Binder design against 2-C-methyl-D-erythritol 4-phosphate cytidylyltransferase

The target was this enzyme from Actinomycetota, or possibly one domain of it: MLKTYGVILAAGESRRFDADVNKLFYKIKDKELVLYPVETFLNNKSIDEVVIVSSESNKSALENLFKDKYKLTVIEGGSSRQESEYCAIQYLKKIATDDSIVAIHDAARCFLSSELLTNLVETAKKYGSAAPYIDSGKFYNISSNDLNIEKKIVDIQTPQIYKYKELLDGYSHLSDNDINNMVDTTESMYNFNKFKTHVIKGEENNLKITYLSDLNLFESMDK

The starting design was a 63-residue minibinder: RKRIRFQLEREGGVTVIVLSGDTSAPDLTEREVEAILEVADEFDEEVPADDDDADEHYELEFD

Backbone model:
């Protein structure tokens, strides 16, 4: 049976957000920030099961937050994003098949839409991978050569979605030297196996909440 | 030192410069944009316009 797993990476620190406030548990509209992406994944018909990757320090609090209310699994991650991803890939080994779809998402991207998540999963089923980008809408077509190839500079977002086999194959080569040189799953997959991630247009509202002021944008939005 | 990492990809005849997840396009200065575009010009010279399999990763360092 082909299943799609959501993996929400929640092991990161929130020092830039606030010195005394844990971003995951900060409330907006009476709901903890971590619950926004969790509910988007759990309520999306394209997602069959959800795994949350927690830090050691936050694990008990997250388990208590979800207890009896949310059907999901909490696991402990590592000291880096890549190690936390590796933990999830190893956990999934006992339940996923080669063709299973795995959507890896940063918990700090709180306002991912259900429509974008669905589109990304369908894209990954069709092309073998998917990740969203956001651009300024500006194209650059002036160059120092005669080729006149248009260029655009884009920001990658999450979810970043792959077949389980590709993730397992890639991350089986993870070394200590690789851990500190990679930023996200798309870069890791390219470095491991030259795997090219298929990209589609993302959404401005799917920003990574990094500073408390980033929530001002949410207060002005109708979602 | 500020480091900007990105990959260059070709999509539909457009060179797409995908910034790593810790860098945001609105936060780039004009100098940083110009440096990135210079690397993209070199990529365009070396990679045929219809080669969708070409991917390169880059890191630029700024003071």
């Amino acid at each position: 049976m082909l299943k799609t797993y959501g993996v929400i990476l929640a092991a990161g620190e929130s020092r830039r957000f606030d010195a005394d406030v844990n971003k995951l548990f900060y409330k907006i509209k009476d709901k903890e920030l971590v619950l926004y992406p969790v509910e988007t994944f759990l309520n999306n018909k394209s997602i069959d099961e959800v795994v949350i990757v927690s830090s050691e320090s936050n694990k008990s609090a997250l388990e208590n937050l979800f207890k009896d209310k949310y059907k999901l699994t909490v696991i402990e991650g590592g000291s880096s994003r890549q190690e936390s991803e590796y933990c999830a890939i190893q956990y999934l080994k006992k339940i996923a098949t080669d063709d299973s779809i795995v959507a890896i998402h940063d918990a700090a991207r709180c306002f991912l839409s259900s429509e974008l998540l669905t589109n990304l999963v369908e894209t990954a089923k069709k092309y073998g991978s998917a990740a969203p980008y956001i651009d300024s809408g500006k194209f650059y077509n002036i160059s120092s050569n005669d080729l006149n190839i248009e260029k655009k500079i884009v920001d990658i977002q999450t979810p970043q979605i792959y077949k389980y086999k590709e993730l397992l194959d890639g991350y089986s080569h993870l070394s200590d030297n690789d851990i500190n040189n990679m930023v996200d799953t798309t870069e890791s997959m390219y470095n491991f196996n030259k795997f090219k991630t298929h990209v589609i247009k993302g959404e401005e509202n799917n920003l990574k909440i990094t500073y408390l002021s980033d929530l001002n944008l949410f207060e002005s939005m109708d979602k | 030192r500020k480091r900007i990492r990105f990959q260059l990809e070709r999509e539909g005849g457009v060179t797409v410069i995908v910034l790593s997840g810790d860098t945001s396009a609105p936060d780039l200065t004009e100098r940083e944009v110009e440096a990135i575009l210079e690397v993209a010009d070199e990529f365009d010279e070396e990679v045929p316009a219809d080669d969708d399999d070409a991917d390169e990763h880059y890191e630029l360092e700024f003071d």

All structures and effects of mutations described here were computed, not measured.

E9F, S24L and A25V made the binder stickier toward the target, as predicted, and this variant became the current lead. On the binder's first strand, F9 settled against target V199, where glutamate had only grazed target K196. In a binder loop, L24 packed against target D155, while V25 kept its backbone hydrogen bond to D155 and added packing against target I153, V154 and D155. The extra nonpolar contact probably helped, though no mutation could be credited alone.

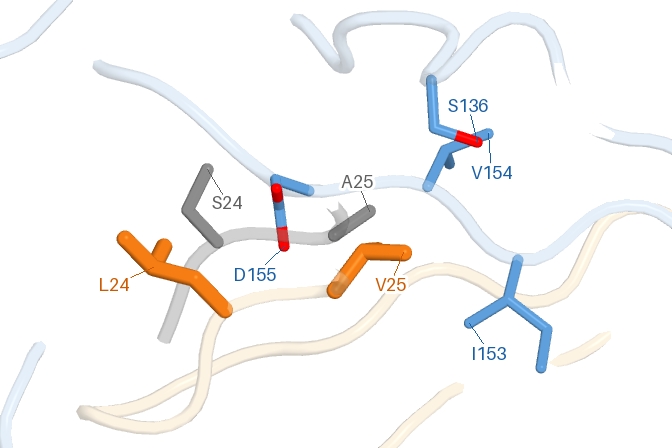
A25V and S24L near target I153, V154 and D155, with old side chains gray, new ones orange and target residues blue. The close-ups each come from a single predicted structure, whose polar contacts are dashed; a bond that most other predictions lack is treated as absent in the text.

With R5Y, I17V and V18D, predicted binding worsened sharply, and no reliable pose emerged. Binder I17 and V18 lay on the second strand, which paired with the target's K152 to V154 strand. V18 had packed against target V154 and I156, a poor setting for a charge. Tyrosine also could not keep binder R5's salt bridge to target E187.

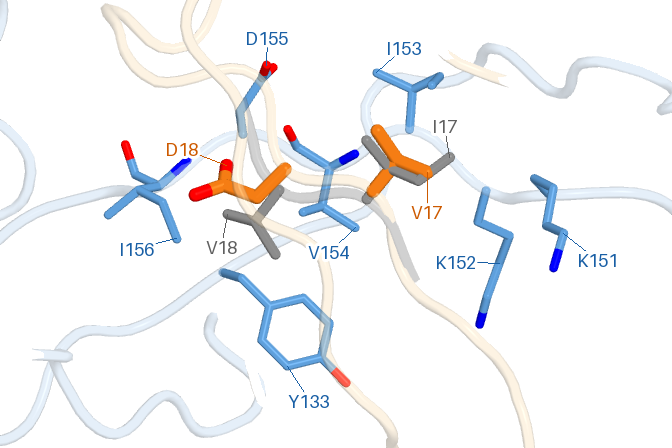
I17V and V18D near target I153, V154 and I156.

The S20K, L24R form was predicted to perform worse than the current lead. Binder K20 traded serine's packing against target E187 for a hydrogen bond to target T186, while R24 only brushed target D155 and Y211. Arginine formed no salt bridge with D155, so leucine's packing may have been lost for little return.

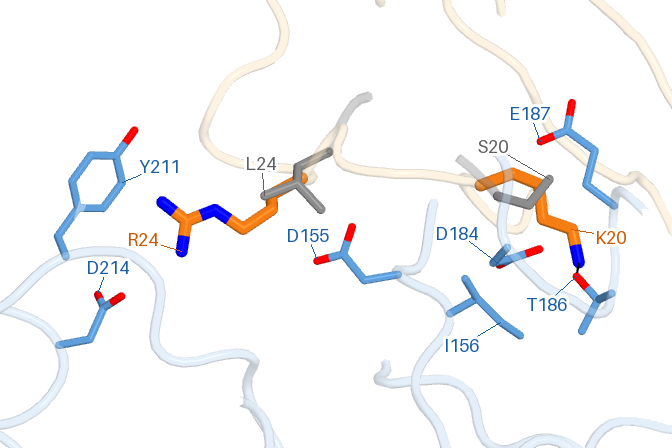
S20K and L24R near target D155, T186, E187 and Y211.

T15W, T23N, V25Y and A40W greatly destabilized the modelled complex, leaving its pose uncertain. Binder T15 had paired through its backbone with target E150 and K152, and T23 had barely reached target D155. V25 had nestled against target I153 to D155, and A40, on the binder's helix, against target K151. Large aromatic rings plausibly crowded these close fits.

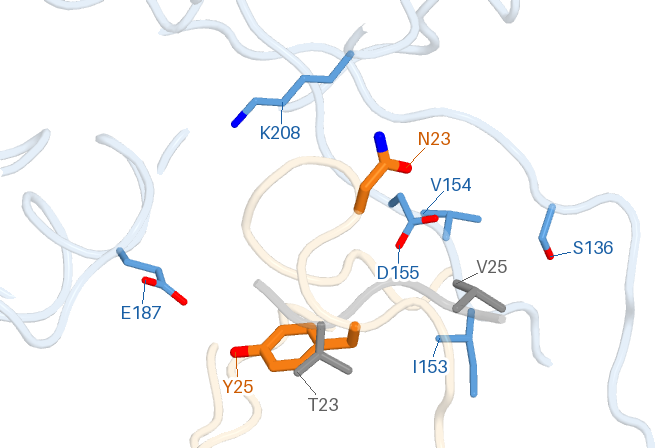
V25Y and T23N laid onto the earlier pose, near target I153, V154 and D155.

The R5V, G13Q, S20D and D22G variant had far lower predicted affinity and could not be placed with confidence. It removed binder R5's salt bridge and put an acid where S20 had touched target E187, possibly causing repulsion. It also altered loop residues G13, near target I149 and E150, and D22, which had rested on target V183.

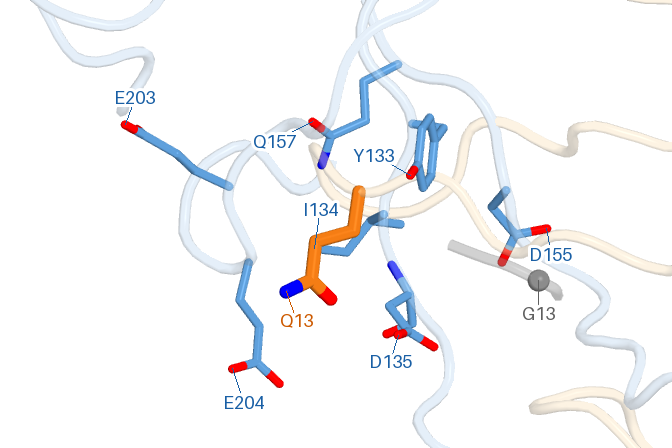
G13Q laid onto the earlier pose, with target Y133, D135 and E203 among the residues drawn.

R5L, D22G and V25A left the binder about as sticky in the prediction, and the current lead stayed. Binder L5 still packed against target E187 without the salt bridge, G22 hardly touched target V183, and A25 kept only the backbone bond to target D155. These contacts were either dispensable or offset by something the contacts did not reveal.

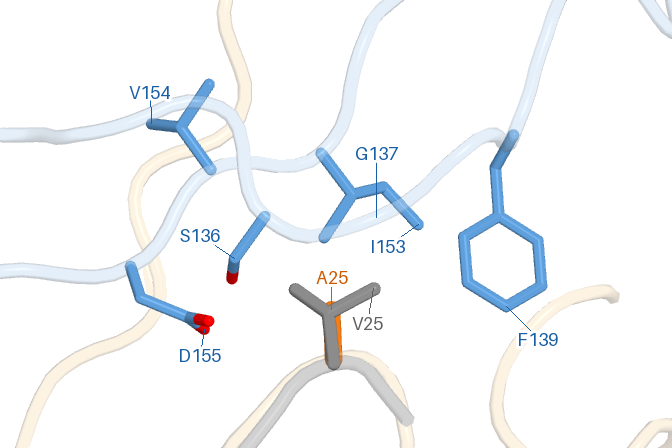
V25A near target I153, V154 and D155.

For F9Y, E11L, S20K and D41Y, computed binding fell steeply, with no dependable pose. Binder D41, on the helix, had formed hydrogen bonds with the target's S143 to N145 loop and a salt bridge with target K151, a network tyrosine seemed ill suited to keep. E11L also removed a hydrogen bond to target Y133, F9Y added a hydroxyl near target V199, and S20K returned lysine to the binder's loop.

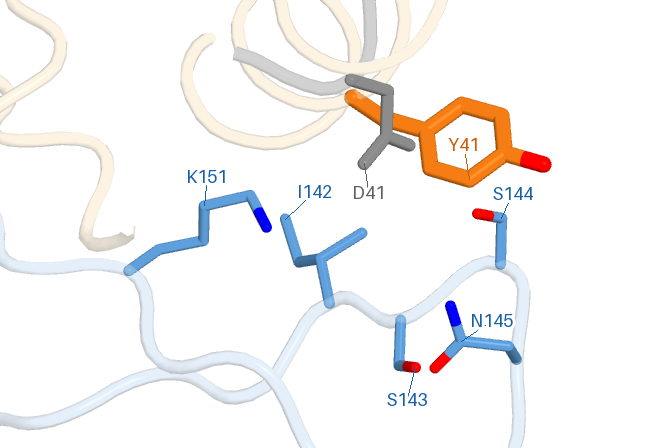
D41Y near target S143, S144, N145 and K151.

The R3K, E45Q form was predicted to perform on a par with the current lead and was not kept. Binder position 3 lost a marginal contact with target N181. On the helix, Q45 still packed against target L147, but both it and binder D41 lost hydrogen bonds to target N145, which therefore seemed nonessential.

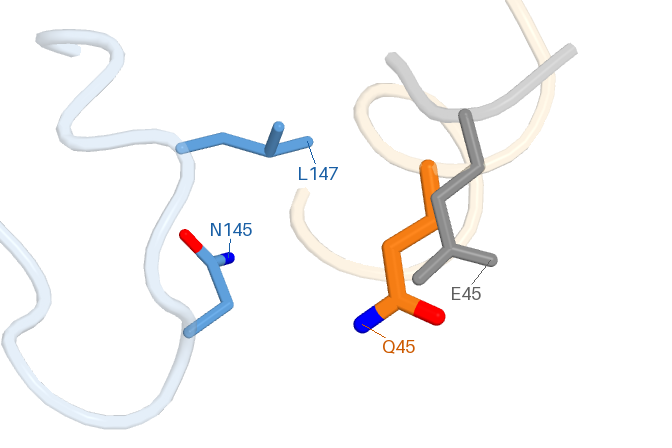
E45Q near target N145 and L147.

R5L and P26K stabilized the modelled complex, and this variant became the current lead. Binder L5 gave up the salt bridge but packed against both E187 and Y190 on a target helix, and binder S20 gained a hydrogen bond to target T186. K26 made no lasting contact, whereas proline had grazed target D155. Leucine against an aromatic ring was a plausible gain, but R5L had also appeared in a neutral variant, so P26K may have contributed.

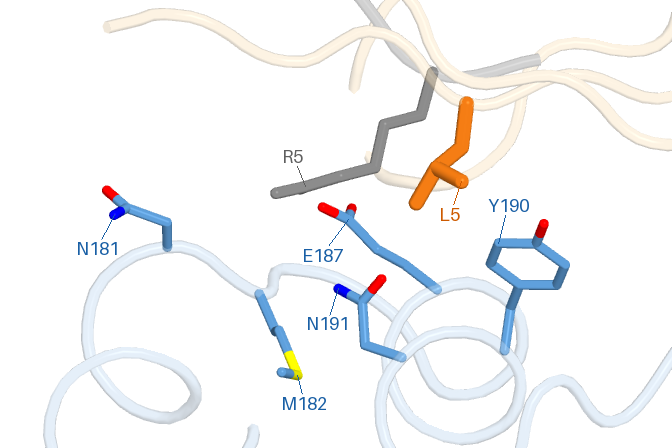
R5L near target E187 and Y190.

The G12D, D22G, V33R and A54H variant showed higher predicted affinity and took over as the current lead. Binder loop positions 12 and 54 had no stable target contact before or after, G22 loosened its hold on target V183, and R33 packed against target Y140 as valine had. Binder L37 gained contact with target I153, while V16 lost target V154 and S20 lost its bond to target T186. These contacts did not clearly explain the gain.

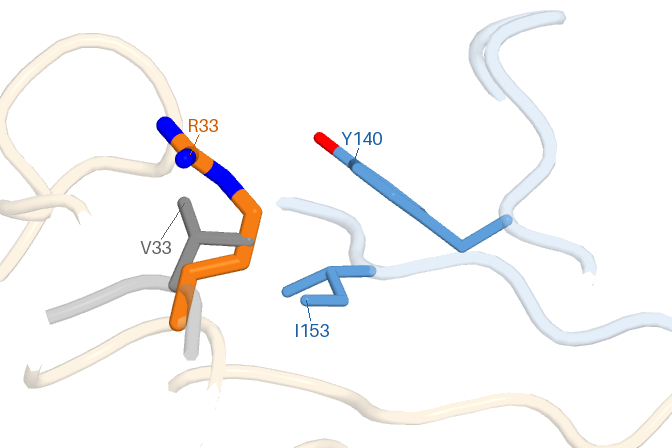
V33R near target Y140 and I153.

I17D and S20H rendered the binder far less sticky in the prediction. The pose changed, and neither residue held on to the target. Binder I17 had packed against target I153 and made backbone bonds to target K152 and V154, whereas S20 had only light contacts. Aspartate, charged and a poor strand former, probably disrupted the pairing.

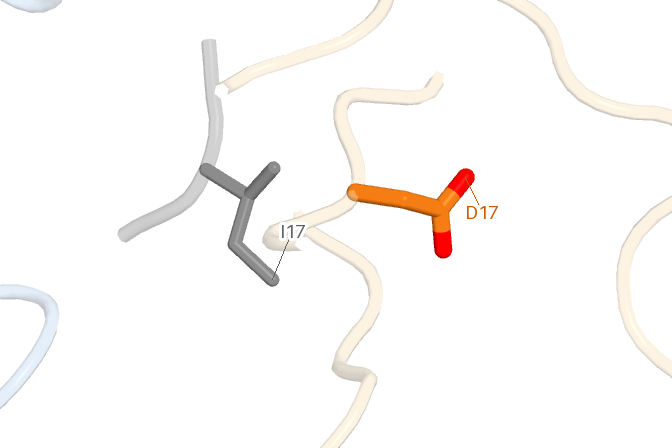
I17D, with the old binder laid onto the new pose and no target residue close enough to draw.

With L5R and L24P, predicted binding worsened. Binder R5 regained the salt bridge to target E187 but lost target Y190, and P24 scarcely reached target D155. Binder Q7 also lost its packing against target V199, while binder D55 gained a salt bridge to target K196. The added charge pairs apparently did not make up for the lost packing.

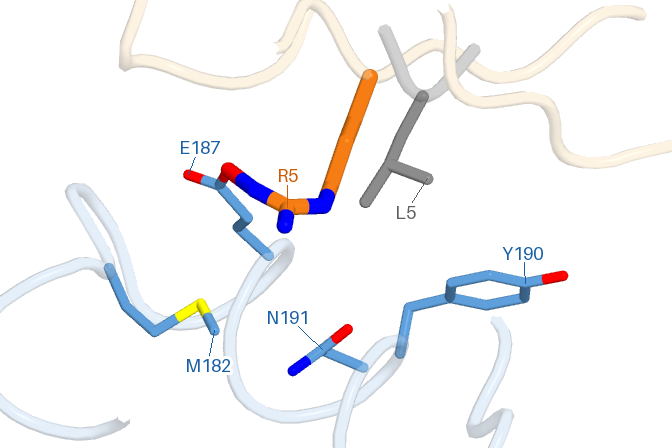
L5R near target E187 and Y190.

The V25R, L37F form was predicted to perform far worse than the current lead. Binder R25 gained a salt bridge to target D135 and hydrogen bonds to the backbone of target G137 and I153, but stopped packing against V154 and D155. On the helix, F37 kept target K151 and I153 and gained N141, but lost Y140 and I142. Binder V16 also lost target Y133. The larger side chains may have disturbed a snug fit despite the new bonds.

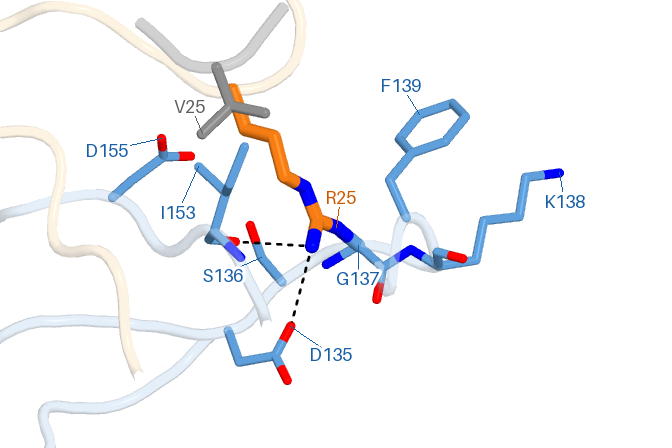
V25R near target D135, G137, F139 and I153.

Q7L, V16R, G21Y and L24N strongly destabilized the predicted complex, and no trustworthy pose remained. Binder V16 had packed against target Y133 and K152, where arginine could add crowding and like charge. G21's backbone had bonded to target T186, perhaps leaving no room for a ring. The packing of binder Q7 on target V199 and L24 on target D155 was also at stake.

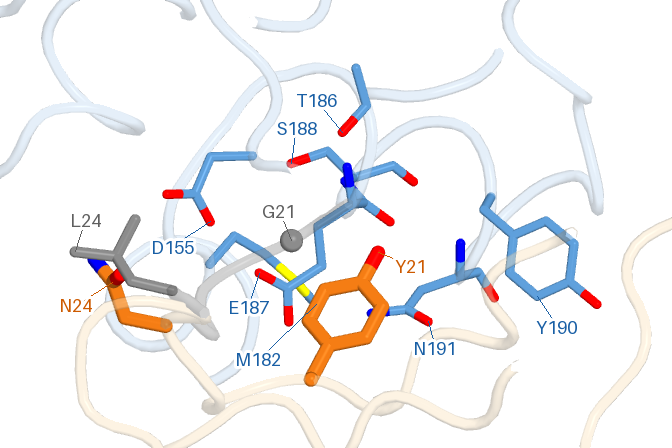
G21Y and L24N laid onto the earlier pose, near target D155, T186 and E187.

The G22D, K26P variant had much lower computed affinity and no convincing pose. Binder G22 had only skimmed target V183 and E187, and K26 had no lasting contact, so the contacts did not explain the loss. Both mutations restored starting residues, suggesting that the loop's preferences depended on the surrounding sequence.

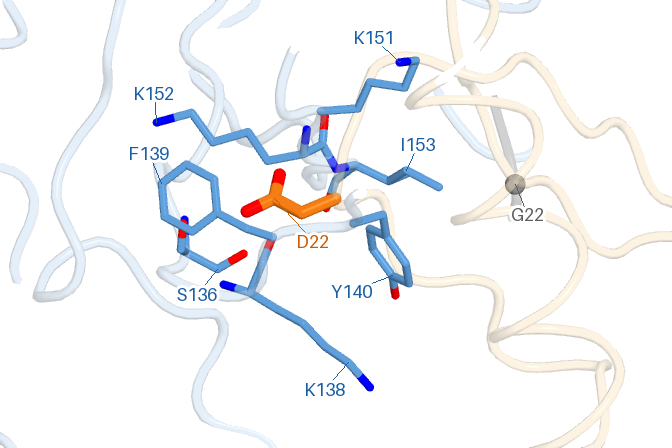
G22D laid onto the earlier pose, with target F139, Y140 and I153 among the residues drawn.

S20Y and I36D left the binder far less sticky by prediction, without a credible pose. Binder S20 had lightly touched target I156 and T186, and I36 had lightly touched target I153. Tyrosine may have crowded the loop, or aspartate may have unsettled the binder's helix.

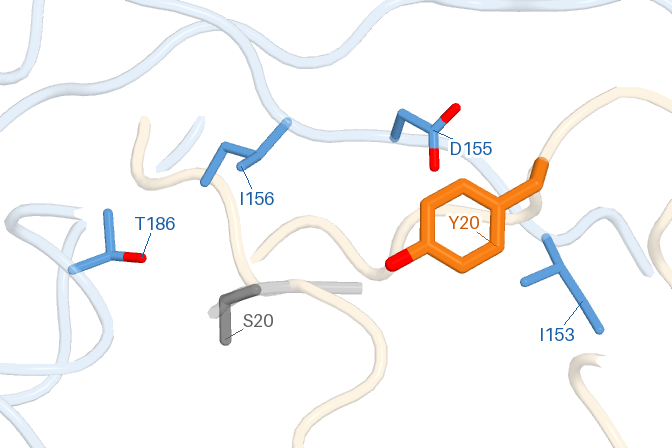
S20Y laid onto the earlier pose, near target I153, I156 and T186.

The best design carried R5L, E9F, G12D, D22G, S24L, A25V, P26K, V33R and A54H. It had a confidently modelled interface and was predicted to bind far better than the start: RKRILFQLFREDGVTVIVLSGGTLVKDLTEREREAILEVADEFDEEVPADDDDHDEHYELEFD

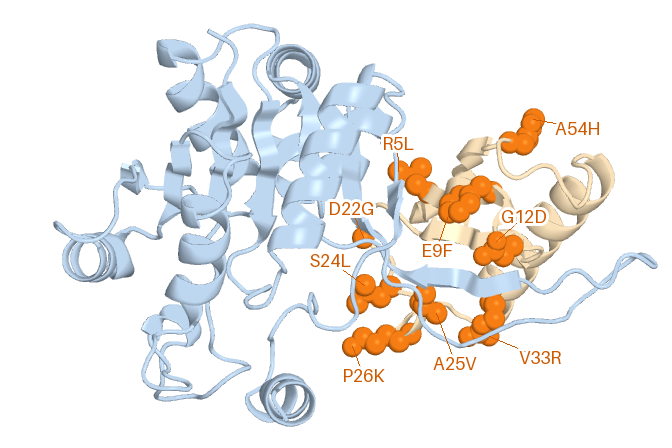
The final complex, with the target pale blue, the binder pale orange and side chains that differ from the start as orange spheres.

The predictions favored a binder whose T15, I17 and L19 paired through their backbones with target E150, K152 and V154. Aliphatic side chains suited this core, with binder V16 and V18 on target Y133, and I17, L19, V25, L28 and L37 around target I153. Nonpolar residues also suited the flanks, with binder L5 against target Y190, F9 against target Y133 and V199, and L24 against target D155. Acids at binder 41 and 44 paired with target K151, and binder E11 engaged target Y133 and K201.

The predictions disfavored variants with charges at binder 16 to 18, bulky residues at 15, 21, 25, 37, 40 or 41, replacements for S20 or L24, or the joint reversal of G22 and K26. Every variant combined mutations, so these cautions remained inferences, but close packing around an intact strand pairing generally fared better than extra salt bridges.